Mutations in a minibinder against human nicotinamide riboside kinase 1

The target was human nicotinamide riboside kinase 1: MKTFIIGISGVTNSGKTTLAKNLQKHLPNCSVISQDDFFKPESEIETDKNGFLQYDVLEALNMEKMMSAISCWMESARHSVVSTDQESAEEIPILIIEGFLLFNYKPLDTIWNRSYFLTIPYEECKRRRSTRVYQPPDSPGYFDGHVWPMYLKYRQEMQDITWEVVYLDGTKSEEDLFLQVYEDLIQELAKQKCLQVTA

The starting minibinder was: LSEELERRLAELEAARSALHRGFYERELAIREEAERRMRGLGGAGRREVKREAKERMREEFRSFDSELEEIDREIREVIEELERLSQ

Modelled complex:
């Protein structure tokens, strides 16, 4: 049984979660795992010398628990029974993993069938961040002191990845982003179905 | 005077924003150029274009980091002087 695993990453406030939800709504047999569900409790989050809580690093996330959730999904997909030849190819189990630190975590490097990365300009990211309520709330200077520098570090780490990442303009409307990605995924799924038949 | 320092601070913050905007635009341009060049190329040609684009991005990150550190240092100096004058 083949699976199709999609990574959706990008800067904070870039629309990753909305895109994942819209895709799940329109794709058959599609599950979503959100990296945000795996943050460690605040008591385990370190503070730097400037008083900034260190949330935007892999150490703030229980990545082992997230890997277990992914493995559990893969095991469940392997035991799923699809009884017809034509339906099995069209009903390949799909997993969307969305998160802001995915492509710098080496245990995930080999699982991606398709990878997307949402970008937005610095000023728009800062603006979007300021209009949302976080828990805990951002301290003064948090965006420029932690959030954005850690995003730039992530971008530098991504320079070493060896697979294709489709970069998306996160300033586009939710509908345009959905349509762009949905069309790309349908083409990629069709390629995988063709390769299975011709192997 | 404090009015001059406040004007300087506003200029530095505007330059900081412009630096971020320019970096974003140059990053997009590098990716768009790479995509355009890869059309019609086989695997080896695509790999070479990707390698060149990664090298250009590394250079852009270094330049950006250096310029940002300089602007942020100047901002700190202006803020410290404004605080000194307010005592």
């Amino acid at each position: 049984m083949k699976t199709f695993i999609i990574g959706i990453s990008g800067v904070t406030n870039s629309g990753k979660t909305t895109l994942a939800k819209n895709l799940q709504k329109h794709l058959p047999n599609c599950s979503v795992i959100s990296q945000d569900d795996f943050f460690k409790p605040e008591s385990e989050i370190e503070t730097d010398k400037n008083g900034f809580l260190q949330y935007d690093v892999l150490e703030a996330l229980n990545m082992e628990k997230m890997m277990s959730a992914i493995s559990c999904w893969m095991e469940s997909a392997r035991h799923s029974v699809v009884s017809t030849d034509q339906e099995s190819a069209e009903e390949i189990p799909i997993l969307i993993i969305e998160g802001f630190l995915l492509f710098n975590y080496k245990p995930l490097d080999t699982i991606w069938n398709r990878s997307y990365f949402l970008t937005i300009p610095y000023e728009e990211c800062k603006r979007r961040r300021s209009t949302r309520v976080y828990q805990p709330p951002d301290s003064p200077g948090y965006f420029d002191g932690h959030v954005w520098p850690m995003y730039l570090k992530y971008r530098q780490e991504m320079q070493d990845i060896t697979w294709e990442v489709v970069y998306l303009d996160g300033t586009k409307s939710e509908e345009d982003l959905f349509l762009q990605v949905y069309e790309d995924l349908i083409q990629e799924l069709a390629k995988q179905k063709c390769l299975q038949v011709t192997a | 005077l404090s009015e001059e320092l406040e004007r300087r601070l506003a200029e530095l913050e505007a330059a900081r924003s412009a630096l971020h905007r320019g970096f974003y635009e140059r990053e997009l341009a590098i990716r768009e150029e790479a995509e355009r060049r890869m059309r019609g190329l086989g695997g080896a040609g695509r790999r070479e274009v990707k390698r060149e684009a990664k090298e250009r991005m590394r250079e852009e990150f270094r330049s950006f980091d250096s310029e940002l550190e300089e602007i942020d240092r100047e901002i700190r100096e202006v803020i410290e002087e404004l605080e000194r004058l307010s005592q």

All structures and binding effects described here were computed, and none was measured.

Step 1. Binder serine 17 was mutated to alanine, histidine 20 to glutamine and tyrosine 24 to histidine. In the starting design, Ser17 hydrogen-bonded to target Glu123, His20 lay against target Tyr122 and Trp148, and Tyr24 covered target Thr119, Ile120 and Pro121. When these mutations were introduced, predicted affinity fell sharply, and they were discarded. No reliable binding geometry emerged, and no single mutation could be blamed.

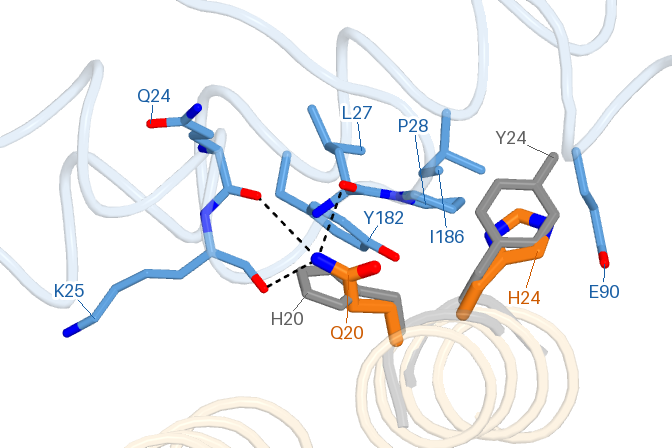
Histidine 20 to glutamine and tyrosine 24 to histidine, with the old binder superimposed on the new pose, old side chains gray, new ones orange and target residues, including Gln24, Lys25 and Tyr182, blue. Here and below, any dashes link polar atoms that lie close in one sampled model; some don't hold up in repeat predictions, and the text doesn't count them.

Step 2. Binder histidine 20, which touched target Tyr122 and hydrogen-bonded to Trp148, was mutated to asparagine. Carrying this mutation, the binder formed a far stronger predicted interaction and became the best design so far. Asn20 preserved those contacts, while binder Arg16 and Ser17 gained packing against target Asp144 and Tyr122, respectively. The smaller side chain may have let the first helix settle closer.

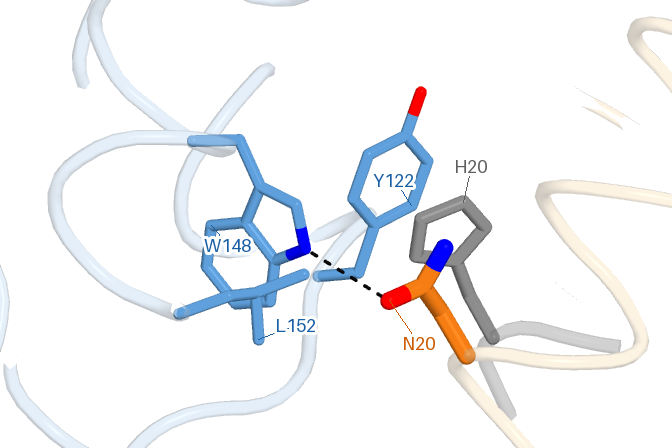
Histidine 20 to asparagine, beside target Tyr122, Trp148 and Leu152.

Step 3. Binder arginine 21 was mutated to aspartate, tyrosine 24 to histidine and aspartate 72 to glutamine. Arg21 had formed a salt bridge with target Glu123, Tyr24 had covered target residues 119 to 121, and Asp72 had no stable partner. With these applied, predicted binding went up, and all three were kept. Asp21 packed against target Glu123 and hydrogen-bonded to the backbone of Tyr122 and Glu123, His24 retained the tyrosine's contacts, and Gln72 remained free. Aspartate suits the exposed backbone amides at the start of a helix, a plausible but unisolated source of the gain.

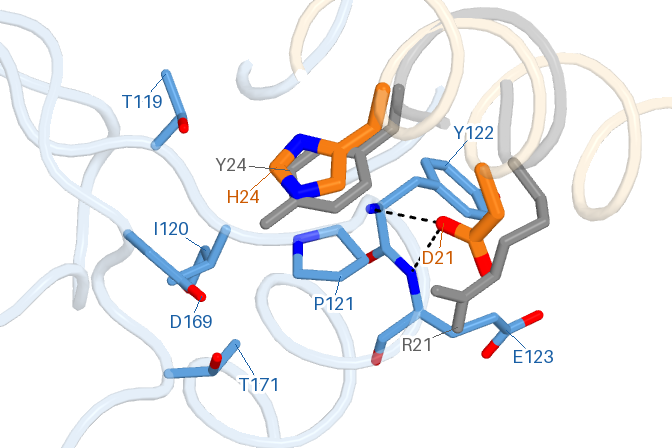
Tyrosine 24 to histidine and arginine 21 to aspartate, beside target Thr119 through Glu123.

Step 4. Binder asparagine 20, which rested against target Tyr122 and Trp148, was mutated to aspartate. When this mutation was made, predicted affinity dropped steeply, so asparagine stayed. The binder could not be placed with confidence. Because the two side chains are similar in size, the likely cost was burying a charge against aromatic rings.

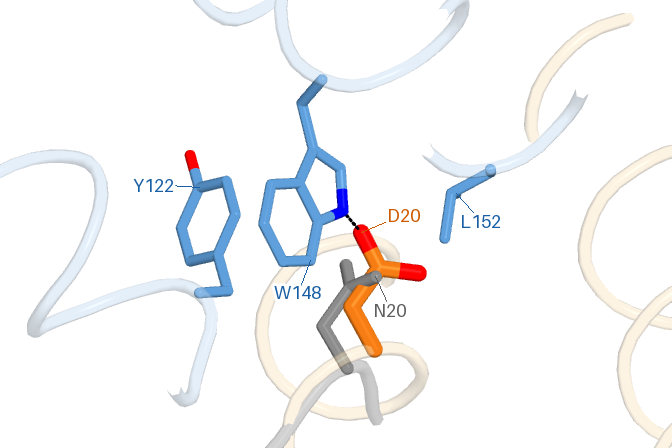
Asparagine 20 to aspartate, with target Tyr122, Trp148 and Leu152.

Step 5. Binder glutamate 27 was mutated to aspartate, lysine 54 to phenylalanine and phenylalanine 61 to tyrosine. On the target, Glu27 had paired with Arg155, Lys54 had hydrogen-bonded to the Ile161 backbone, and Phe61 had contacted Arg155, Gln156 and Gln159. Carrying all three, the binder formed a far weaker predicted interaction than the best design so far and was set aside. It adopted a different pose, with Asp27 near the like-charged target Glu183, Phe54 against target Phe178 and Tyr182, and Tyr61 against target Ile186. Disturbing three contacts together probably destabilized the original arrangement.

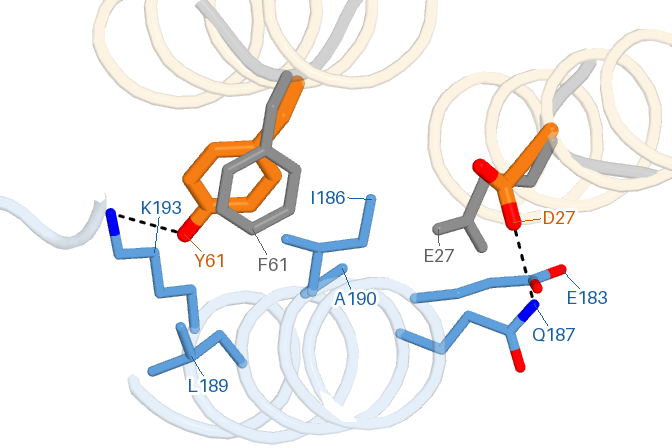
Phenylalanine 61 to tyrosine and glutamate 27 to aspartate, with the old binder superimposed on the new pose near target Glu183, Ile186 and Lys193.

Step 6. Binder asparagine 20 was mutated to glutamine and phenylalanine 61 to leucine. The former had touched target Tyr122 and Trp148, the latter target Arg155, Gln156 and Gln159. With both applied, predicted binding went down greatly, and neither was kept. No dependable pose was found. Glutamine, also present in step 1, may have reached too far for this site, although it was never tested alone.

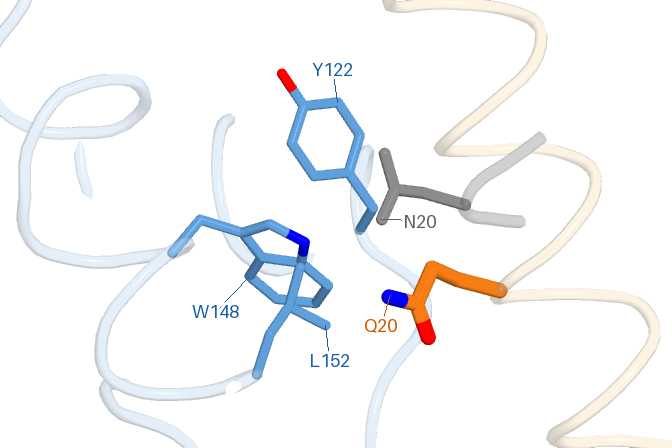
Asparagine 20 to glutamine, with target Tyr122, Trp148 and Leu152.

Step 7. Binder leucine 68, which only grazed target Leu152 from the second helix, was mutated to phenylalanine. When the ring was introduced, predicted affinity held about level, so leucine remained. Phe68 packed against target Trp148 and Leu152, and binder Gln72 hydrogen-bonded to the target Asp144 backbone. The contacts did not explain the absence of a gain.

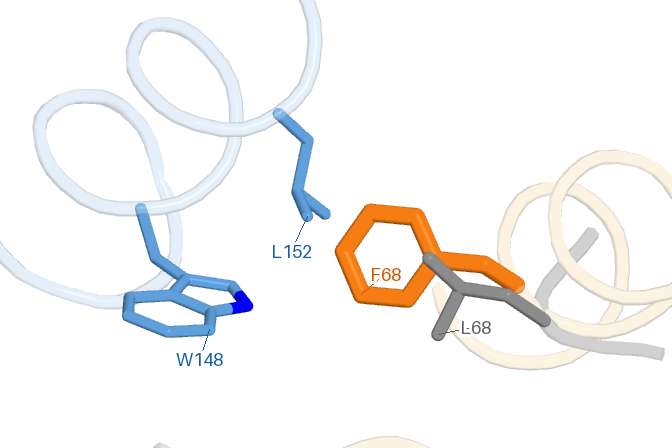
Leucine 68 to phenylalanine, beside target Trp148 and Leu152.

Step 8. Binder lysine 54, a hydrogen-bond donor to the target Ile161 backbone, was mutated to arginine. Carrying arginine, the binder formed a weaker predicted interaction than the best design so far, and lysine was retained. Arg54 merely brushed target Gln159, and the salt bridge from binder Lys50 to target Glu164 disappeared. Despite new contacts elsewhere, the bulkier charged group apparently fitted this backbone site poorly.

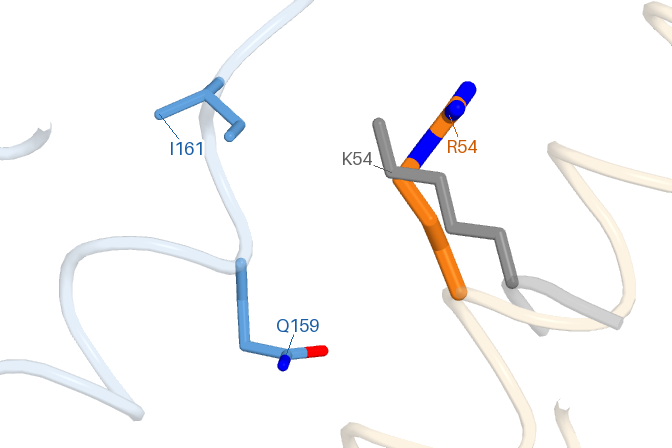
Lysine 54 to arginine, with target Gln159 and Ile161.

Step 9. Binder histidine 24 was mutated to phenylalanine, glycine 40 to serine and leucine 85 to serine. Only His24 had steadily touched the target, at Thr119, Ile120 and Pro121. When these were introduced, predicted affinity scarcely changed, and none was adopted. Phe24 covered the same patch, suggesting tolerance for different rings. Binder Leu28 gained contact with target Asp169, perhaps offsetting lost polar bonds to target Ile161 and Asp160.

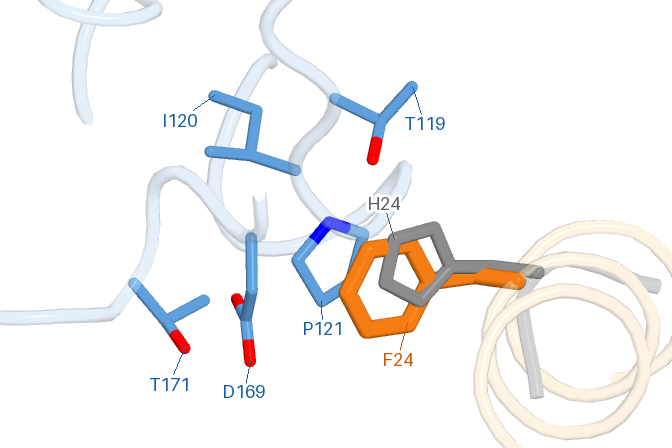
Histidine 24 to phenylalanine, beside target Thr119, Ile120 and Pro121.

Step 10. Binder aspartate 21, hydrogen-bonded to the backbone of target Tyr122 and Glu123, was mutated to asparagine. With this applied, predicted binding went down sharply, and aspartate stayed. Asn21 lost those bonds and only skimmed target Pro121 and Glu123, while binder residues 17, 20 and 24 each lost a packing contact. The negative charge therefore seemed to secure this stretch against the start of the target helix.

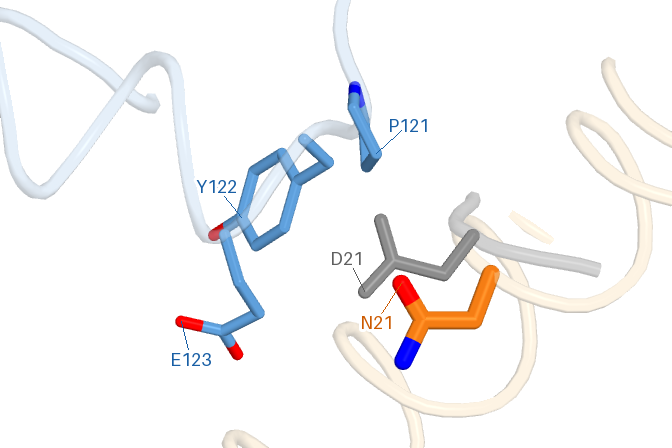
Aspartate 21 to asparagine, with target Pro121, Tyr122 and Glu123.

Step 11. Binder arginine 62, which lacked a steady partner, was mutated to asparagine, and leucine 68, in marginal contact with target Leu152, to tyrosine. Carrying both, the binder formed a stronger predicted interaction and became the best design so far. Asn62 hydrogen-bonded to target Gln159, Tyr68 lay against target Trp148 and Leu152, and binder Gln72 reached the target Asp144 backbone. Since Phe68 had produced similar contacts without benefit, Asn62 or the tyrosine hydroxyl may have made the difference.

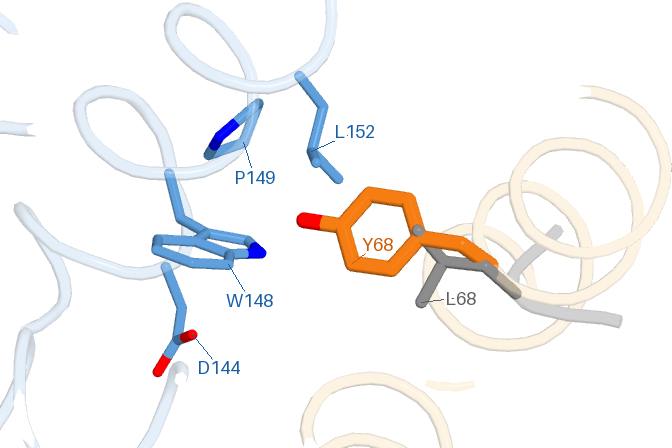
Leucine 68 to tyrosine, beside target Asp144, Trp148, Pro149 and Leu152.

Step 12. Binder leucine 1 was mutated to glycine, serine 17 to alanine and glutamate 35 to lysine. Only Ser17 had engaged the target, touching Tyr122 and hydrogen-bonding to Glu123. When these were introduced, predicted affinity remained about the same, and they were not retained. Ala17 preserved the packing, suggesting that the hydrogen bond was dispensable.

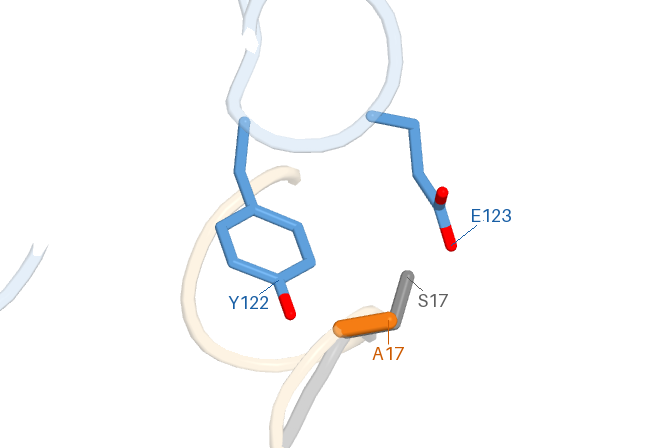
Serine 17 to alanine, beside target Tyr122 and Glu123.

Step 13. Binder glutamine 72, hydrogen-bonded to the target Asp144 backbone, was mutated to glutamate. With this applied, predicted binding stayed essentially flat, and glutamine remained. Glu72, unable to donate a hydrogen bond, made no lasting target contact, so that bond probably contributed little.

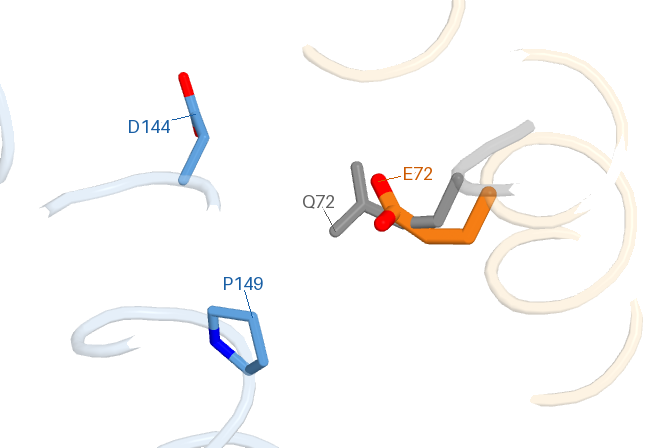
Glutamine 72 to glutamate, with target Asp144 and Pro149.

Step 14. Binder glutamate 35 was mutated to lysine and glutamate 83 to alanine; neither had consistently touched the target. Carrying both, the binder formed a predicted interaction that roughly matched that of the best design so far, which stood. The new residues also lacked partners, consistent with positions outside the interface.

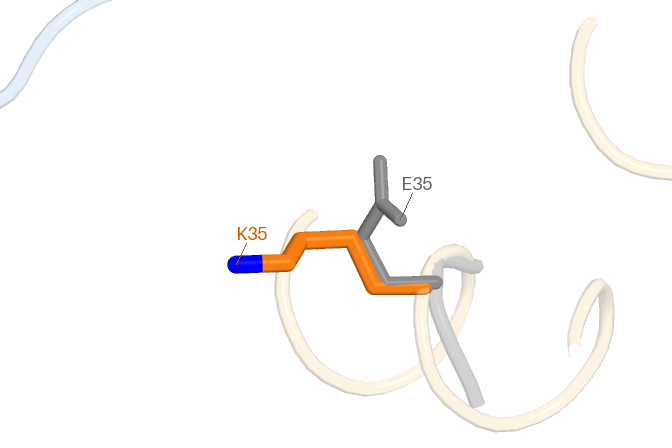
Glutamate 35 to lysine, with no target residue near enough to show.

Step 15. Binder asparagine 20 was mutated to tyrosine, histidine 24 to methionine and glutamate 27 to aspartate. Their respective target partners had been Tyr122 and Trp148, residues 119 to 121, and Arg155. When these were introduced, predicted affinity fell steeply, and all were discarded. The binder's placement became uncertain. Crowding by Tyr20 was a plausible cause, but the other mutations could have contributed.

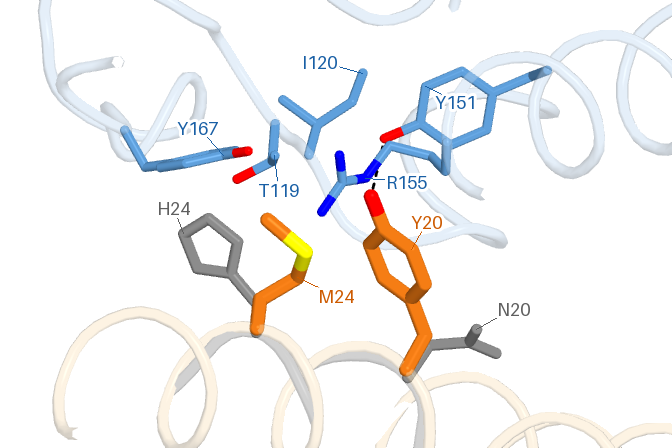
Asparagine 20 to tyrosine and histidine 24 to methionine, with the old binder superimposed on the new pose near target Thr119, Tyr151 and Arg155.

Step 16. Binder serine 17 was mutated to alanine, arginine 31 to asparagine and lysine 50 to arginine. Ser17 had contacted target Tyr122 and Glu123, Arg31 had rested on target Tyr167 near Arg155, and Lys50 had paired with target Glu164. With these applied, predicted binding went down, and none was kept. The replacements retained the packing and salt bridge, but binder Phe61 lost target Arg155 and binder Asn62 lost target Gln159. Alanine 17 had been tolerated in step 12, making position 31 or 50 the likelier cause.

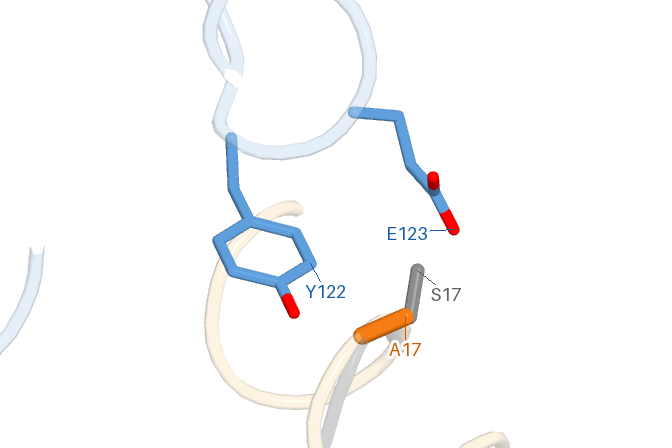
Serine 17 to alanine, with target Tyr122 and Glu123.

The best design overall came from step 11 and was predicted to bind far better than the start. It carried Asn20, Asp21, His24, Asn62, Tyr68 and Gln72: LSEELERRLAELEAARSALNDGFHERELAIREEAERRMRGLGGAGRREVKREAKERMREEFNSFDSEYEEIQREIREVIEELERLSQ

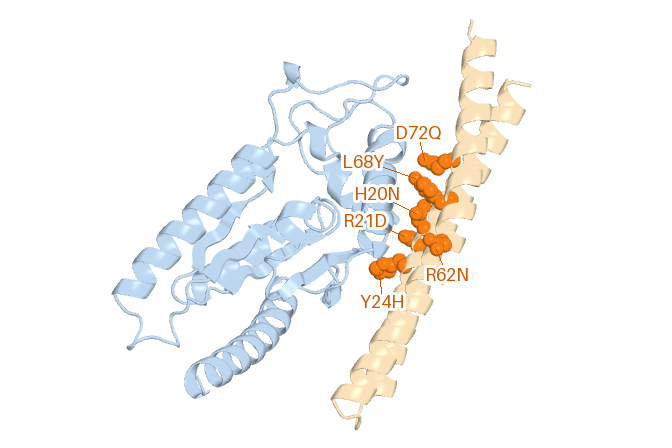
The final complex, with the target pale blue, the binder pale orange and side chains differing from the start as orange spheres.

On the binder's first helix, the predictions favored a compact, neutral asparagine at position 20 against target Tyr122 and Trp148, and an aspartate at 21 to accept backbone hydrogen bonds from target Tyr122 and Glu123. Single mutations supported both preferences. Position 24 accommodated different rings over target residues 119 to 121, while binder Arg16, Glu27 and Lys50 supplied salt bridges to target Asp144, Arg155 and Glu164, respectively.

On the second helix, the predictions favored lysine at 54 for the target Ile161 backbone, and the combination of Asn62 near target Gln159 with Tyr68, which joined binder Phe61 and Phe64 around target Leu152. Changes away from the interface offered no evident benefit. The predictions argued against aspartate at 20, asparagine at 21 and arginine at 54, and, less certainly, against glutamine or tyrosine at 20 and a shortened acid at 27.